The target was a nucleotidyltransferase domain-containing protein.

Target sequence: MVLRLWACKSGVKRMTDNYPVPVTDTLLKEITRRIVERFDPERIVLFGSRATGSSRTDSDVDLLVVMDTNRPPIQRAIEVKRACRPRFVSMDVLVKTPQEMEARLERGSFFLRQILEQGKVLYERQP

Starting nanobody, numbered sequentially along the chain: DVQLVESGGGLVQPGGSLRLSCAASESIRNRFGMAWYRQGPGEQRELVAVIYVLDFERYADSVKGRFTISRDNAKNMVYLLMSNLRPEDTAVYYCNRRRSGPWGQGTQVTVSS

Predicted structure:
Amino acid sequence: MVLRLWACKSGVKRMTDNYPVPVTDTLLKEITRRIVERFDPERIVLFGSRATGSSRTDSDVDLLVVMDTNRPPIQRAIEVKRACRPRFVSMDVLVKTPQEMEARLERGSFFLRQILEQGKVLYERQP
Amino acid sequence: DVQLVESGGGLVQPGGSLRLSCAASESIRNRFGMAWYRQGPGEQRELVAVIYVLDFERYADSVKGRFTISRDNAKNMVYLLMSNLRPEDTAVYYCNRRRSGPWGQGTQVTVSS
């Protein structure tokens, strides 16, 4: 069932159901696996309403992905979403390098601090 | 602030099995993956296995196929089931969310005939 939410490489899959797809732990796990295999990130953090338990069925999946990259910020998010976004699921992806995370936290970013303090760490690379 | 308590170690013969247990608070388990590490005599601490918040698992190559990490959220426990134990698995085993600590006392596993 989970694999039917991604495009088939050999052709177009027909789906008759167009209503929003529930975001289960199984679906989040597959999203996480796809990011890890493709980008080898340092950390993936779920934030926003789905991390705090206040989400609705149509709420976005909000991810912070910390990884090394030389891509401009807009292209990072596009590439990560393309690798992991299931059909019919709204996603916002924020991609930061470890250095950008450090710099913004040192400058007092309340947004990033809230993500790290209240978010759910879906993946963290072990040294 | 979070108390991590490892247990279940002991002396076993080669080929034997043990299950290690780690009691961890709900706030850690809900937000972070949990890992088992081990440190053998005169060696550095090494990663053994990780279970992430969404229950997927990663293993060191040296233990794949022999060890299984799992958790029981109702009991606030993380487990390491060790099978087909070898003398080189002898170590103090620790659970933690990150390698840098703080570390508990660990639980000793000794595999010897």

All structures and effects here are computational: a prediction, not an assay, decided each outcome.

## Round 1: F32L + F56L

When F32L + F56L was applied, predicted binding weakened relative to the starting design, the first reference. The binder's F32, in CDR1, had rested on target V121, and F56, in CDR2, on target K29 and Y123. With leucines, no reliable pose emerged. Either ring might have supplied surface that the smaller side chain could not.

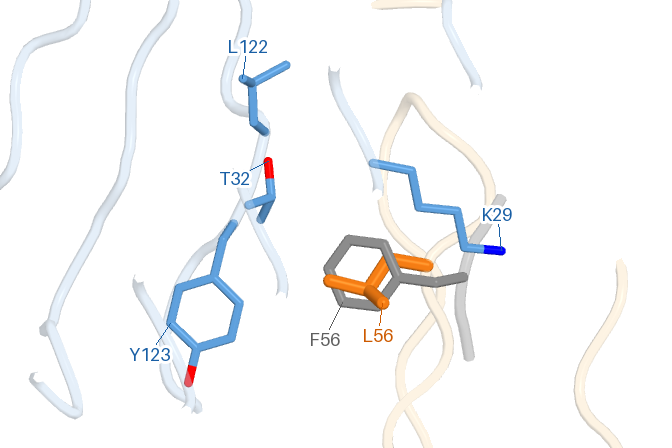
F56L beside target K29, T32, L122 and Y123, with the old side chain gray, the new one orange and target residues blue. Here and below, any dashes link polar atoms that lie close in one sampled model; the discussion ignores those that don't recur across predictions.

## Round 2: N30E + R98M

Here N30E + R98M raised predicted binding, and the variant became the reference. Position 30 in CDR1 only grazed target K120, before and after. In CDR3, R98 had made no lasting contact, whereas M98 lay against target E124, as did the binder's R99 now. Methionine may have fitted better, or glutamate may have complemented the nearby lysine's charge; the pair did not separate these effects.

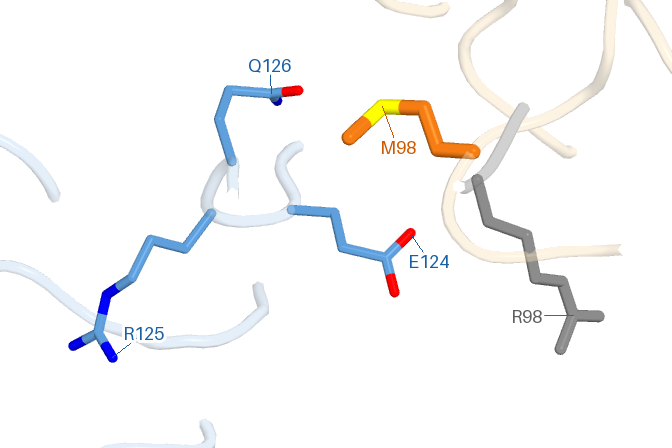
R98M near target E124, R125 and Q126.

## Round 3: Y52F + L54Y

Under Y52F + L54Y, the modelled interface became stronger, and both CDR2 substitutions were carried forward. F52 gave up the tyrosine's hydrogen bond to the backbone of target E124, but lay along L122, Y123 and E124 of that strand. Y54 kept the leucine's contacts with target D25, L28 and L122, left K29, and reached L46 and K120. The larger ring plausibly filled this leucine-rich patch between helix and sheet more completely.

Neighboring binder residues shifted too: F56 lost target K29 and gained V36, R58 met target Y123, and M98 came off target E124.

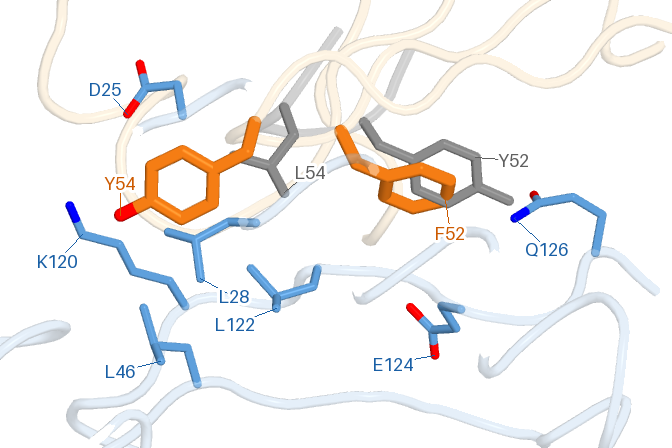
L54Y and Y52F with target D25, L28, L46, K120, L122 and E124.

## Round 4: F32Y + F56L

When F32Y + F56L was applied, predicted binding persisted about unchanged, so the reference stood. Y32 sat on target V121 as phenylalanine had. L56 held target T32 and R33 but lost V36 and Y123. That F56L was tolerated here suggested F32L as the trouble in round 1, though the background had changed since.

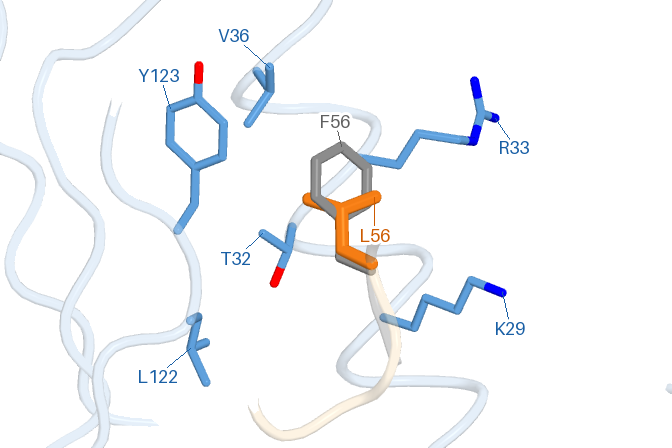
F56L with target T32, R33, V36 and Y123.

## Round 5: E30Q + Y54S

Here E30Q + Y54S lowered predicted binding sharply, leaving no dependable pose. The binder's E30 had no persistent contact in the reference, while Y54 touched target D25, L28, L46, K120 and L122. Serine could hardly cover those leucines, which made it the likelier cause, although the loss of charge at 30 might have contributed.

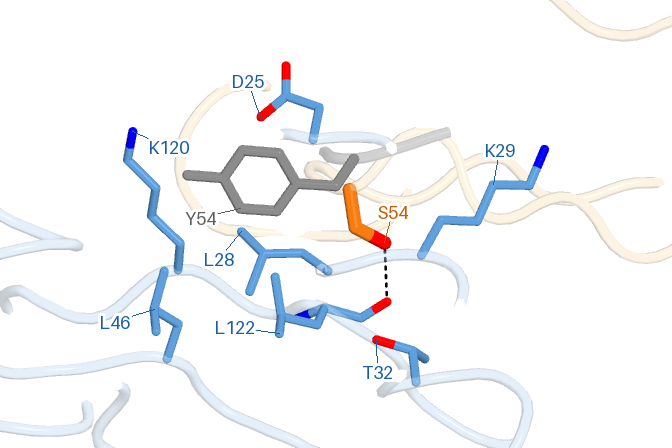
Y54S with target D25, L28, L46, K120 and L122.

## Round 6: R31Y + R58H

Under R31Y + R58H, the modelled interface became far weaker, and the binder could not be placed with confidence. Its R31, in CDR1, had hydrogen-bonded to the backbone of target L116, E117 and G119, where a helix ends, while its main chain paired with target V121. Arginine can donate to several carbonyls at once, which tyrosine cannot. R58H also changed a CDR2 residue touching target Y123, so the blame was not isolated.

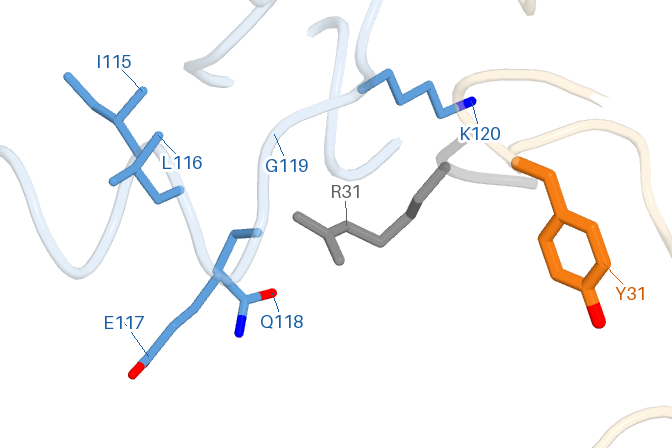
R31Y, laid onto the reference pose, with target L116, E117, Q118 and G119.

## Round 7: F56G + M98Y

When F56G + M98Y was applied, predicted binding fell steeply and no clear pose remained. Glycine removed the side chain that had spanned target T32, R33, V36 and Y123, and may have loosened CDR2. The binder's M98 had only brushed target Q126, but a bulky tyrosine there could have added to the cost.

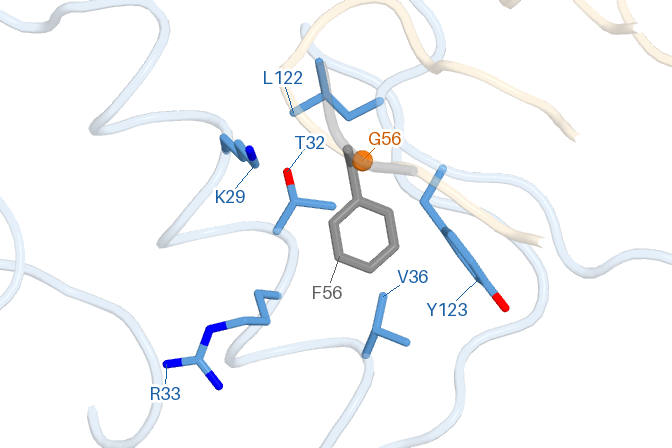
F56G, laid onto the reference pose, with target T32, R33, V36 and Y123.

## Round 8: F56L + M98R

Here F56L + M98R greatly lowered predicted binding, again without a trustworthy pose. Since F56L had been tolerated in round 4, suspicion fell on arginine at 98. Methionine's faint contact with target Q126 did not explain this, and the starting design had docked with R98, so the damage may have depended on the combination.

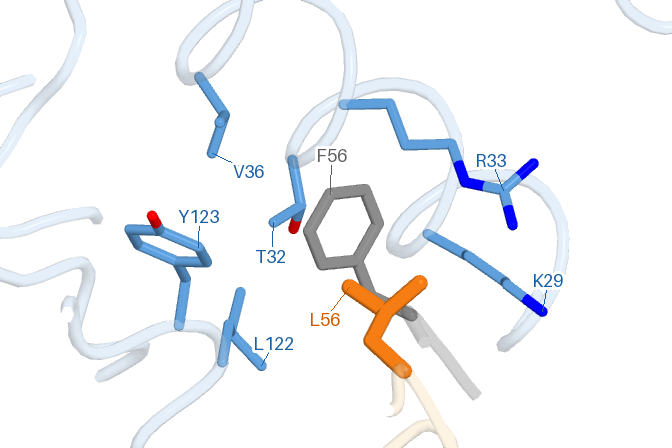
F56L against target T32, R33, V36 and Y123.

## Round 9: Y54V + D55S

Under Y54V + D55S, the modelled interface became weaker. The binder's V54 touched target D25, L28, K29 and L122, as the original leucine had, but fell short of L46 and K120. This fitted the idea that the patch rewarded a longer reach. S55 skimmed target K29 as aspartate had, though without its complementary charge.

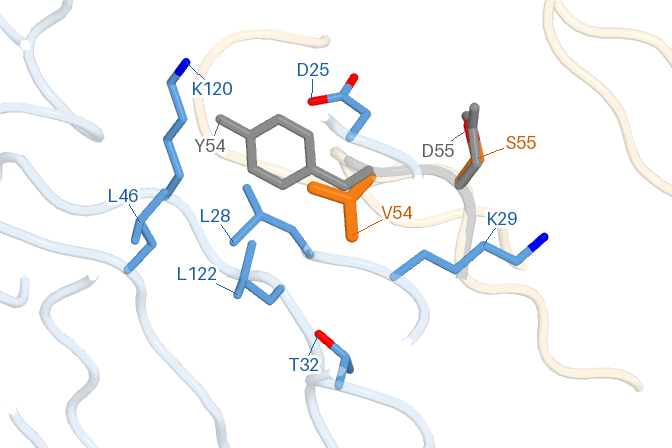
Y54V and D55S with target D25, L28, K29, L46, K120 and L122.

## Round 10: R31E + F52D

When R31E + F52D was applied, predicted binding dropped heavily, with no convincing pose. Glutamate at 31 could not donate arginine's hydrogen bonds to the target backbone. Aspartate at 52 replaced the ring on target L122, Y123 and E124 with a charge likely to repel E124. Either change could have sufficed.

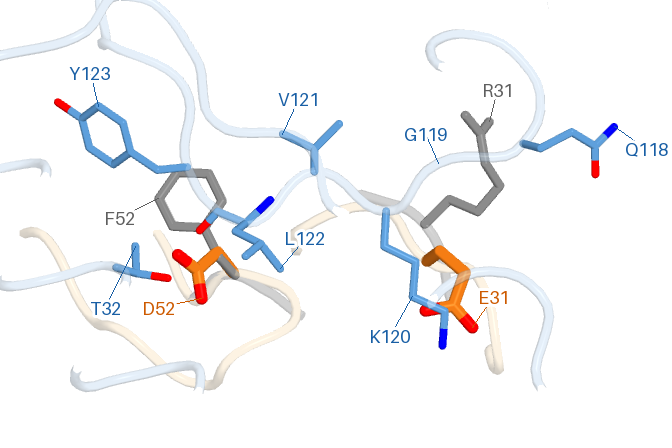
R31E and F52D, laid onto the reference pose, with target G119, K120, V121, L122 and Y123.

## Round 11: F52L + F56N

Here F52L + F56N cut predicted binding severely, and the pose became uncertain. The binder lost both rings that had met target Y123. Leucine at 52 remained hydrophobic but offered no flat face to the strand, while asparagine at 56 was probably too small and polar for the surface around target T32 and V36.

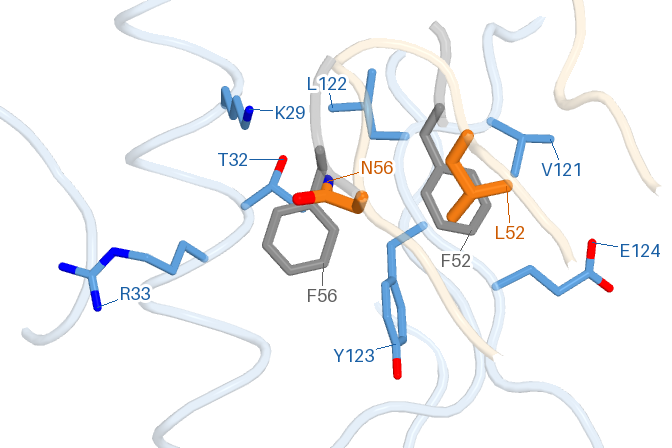
F52L and F56N with target T32, R33, L122, Y123 and E124.

## Round 12: F52D + D55N

Under F52D + D55N, the modelled interface became much weaker and lacked a reliable pose. The binder's D55 had been only marginally in touch with target K29, and asparagine preserved its shape. The more probable cause was again the exchange of F52, on target L122 to E124, for a small acid.

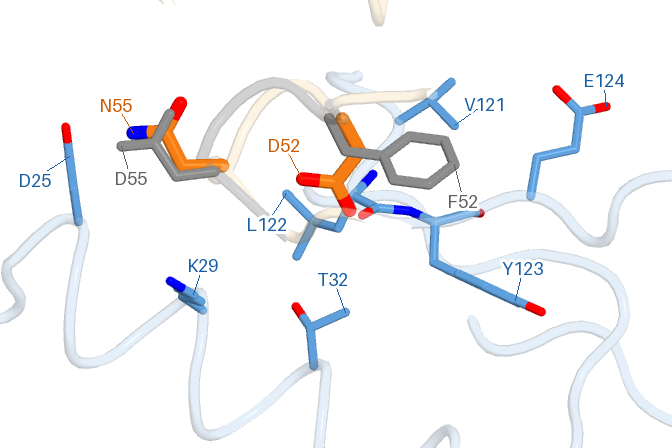
F52D and D55N, laid onto the reference pose, with target K29, L122, Y123 and E124.

## Round 13: R29L + M34I

When R29L + M34I was applied, predicted binding strengthened, and this became the reference. Neither CDR1 position made lasting contact with the target, before or after. Elsewhere, the binder's M98 regained target E124 and R58 lost target Y123. The contacts did not explain the gain; the new side chains may have steadied the loop carrying R31 and F32.

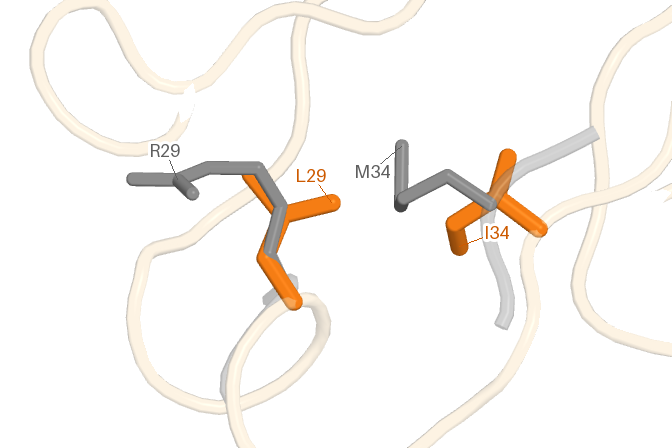
R29L and M34I, with no target residue close enough to be drawn.

## Round 14: R31T + Y54F

Here R31T + Y54F lowered predicted binding drastically, and no firm pose was found. Threonine was too short to reproduce the binder arginine's bonds to target L116, E117 and G119. Phenylalanine at 54 kept a ring for the target's leucine patch, so R31T was the stronger suspect, though the missing hydroxyl might have mattered.

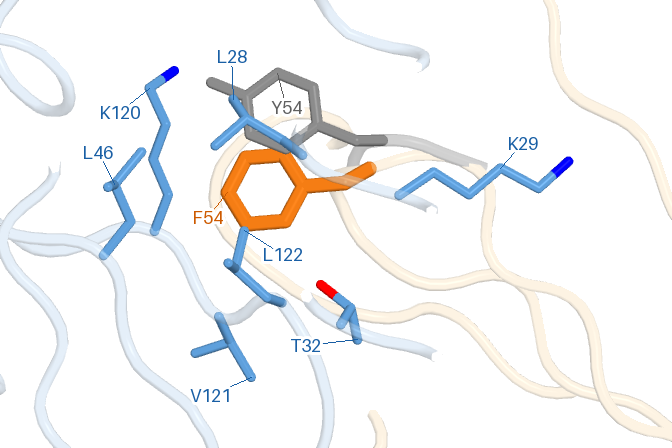
Y54F, laid onto the reference pose, with target L28, L46, K120 and L122.

## Round 15: F52N + F56Y

Under F52N + F56Y, the modelled interface became far weaker, and the binder moved to a different pose. N52 now touched target F39 and hydrogen-bonded to its backbone. Y56 lay against target D68, T69 and N70, bonding to the backbone of the last two. These contacts probably reflected loss of the original fit more than a useful second site.

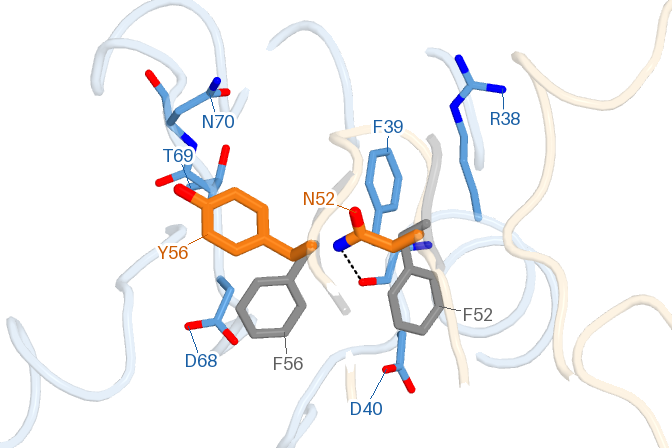
F56Y and F52N, with the old binder laid onto the new pose, near target F39, D68, T69 and N70.

## Round 16: R31Y + F56D

When R31Y + F56D was applied, predicted binding weakened greatly, leaving no credible pose. Tyrosine again replaced the arginine that bonded to the target's helix end. Aspartate at 56 might have been attracted to target R33, but could not replace a ring on V36 and Y123. Both ends of the binder's footprint were probably compromised.

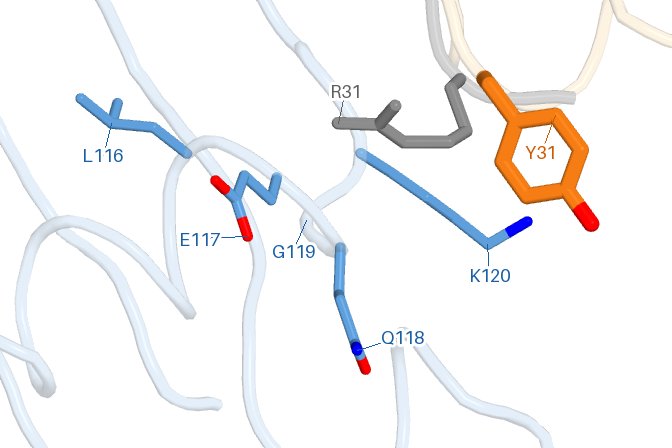
R31Y, laid onto the reference pose, with target L116, E117, Q118 and G119.

## Round 17: D55G + F56L

Here D55G + F56L kept predicted binding roughly steady, and the reference was retained. G55, like aspartate, hardly reached target K29. L56 lost target V36 and Y123 but held T32 and R33 and picked up K29. As in round 4, leucine seemed an adequate substitute, and the charge at 55 looked dispensable.

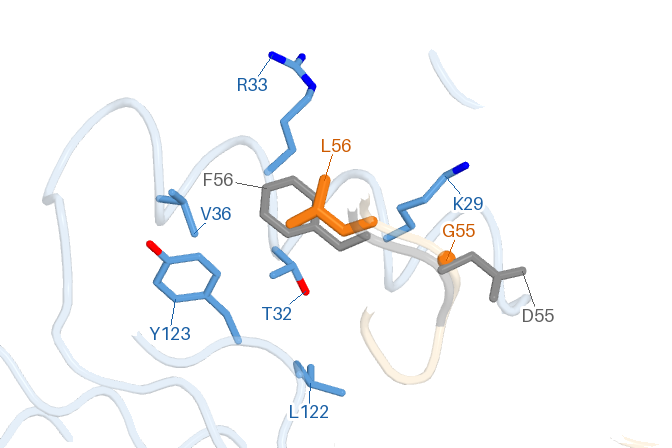
F56L and D55G with target K29, T32, R33, V36 and Y123.

## What the predictions favored

The best design came from round 13 and carried R29L + N30E + M34I + Y52F + L54Y + R98M. It had a confidently modelled interface and far better predicted binding than the start.

Final sequence: DVQLVESGGGLVQPGGSLRLSCAASESILERFGIAWYRQGPGEQRELVAVIFVYDFERYADSVKGRFTISRDNAKNMVYLLMSNLRPEDTAVYYCNRMRSGPWGQGTQVTVSS

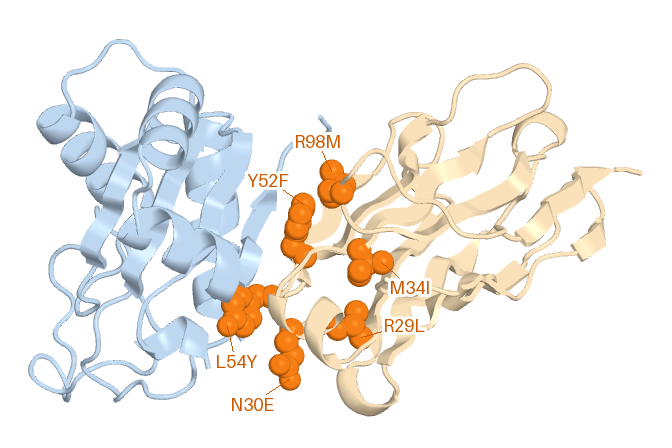
The final complex, with the target pale blue, the binder pale orange and side chains differing from the start as orange spheres.

Because substitutions came in pairs, preferences at single positions remained inferences. In CDR1, the predictions favored arginine at 31, bonding to the backbone of target L116, E117 and G119, and an aromatic residue at 32 on target V121. The main chains of binder E30 and R31 added hydrogen bonds to target K120 and V121.

In CDR2, they favored phenylalanine at 52 along target L122 to E124, tyrosine at 54 reaching target L28, L46 and L122, and phenylalanine at 56 against target T32, R33 and V36, with leucine sometimes tolerated. Position 55 appeared permissive. At the edge, they favored methionine at 98 on target E124 and Q126, while framework L47 also touched Q126. Leucine at 29 and isoleucine at 34 were favored together without touching the target.

The changes to avoid, by these predictions, were replacing R31, removing the ring at 52, shrinking 54, and putting glycine or a small polar residue at 56.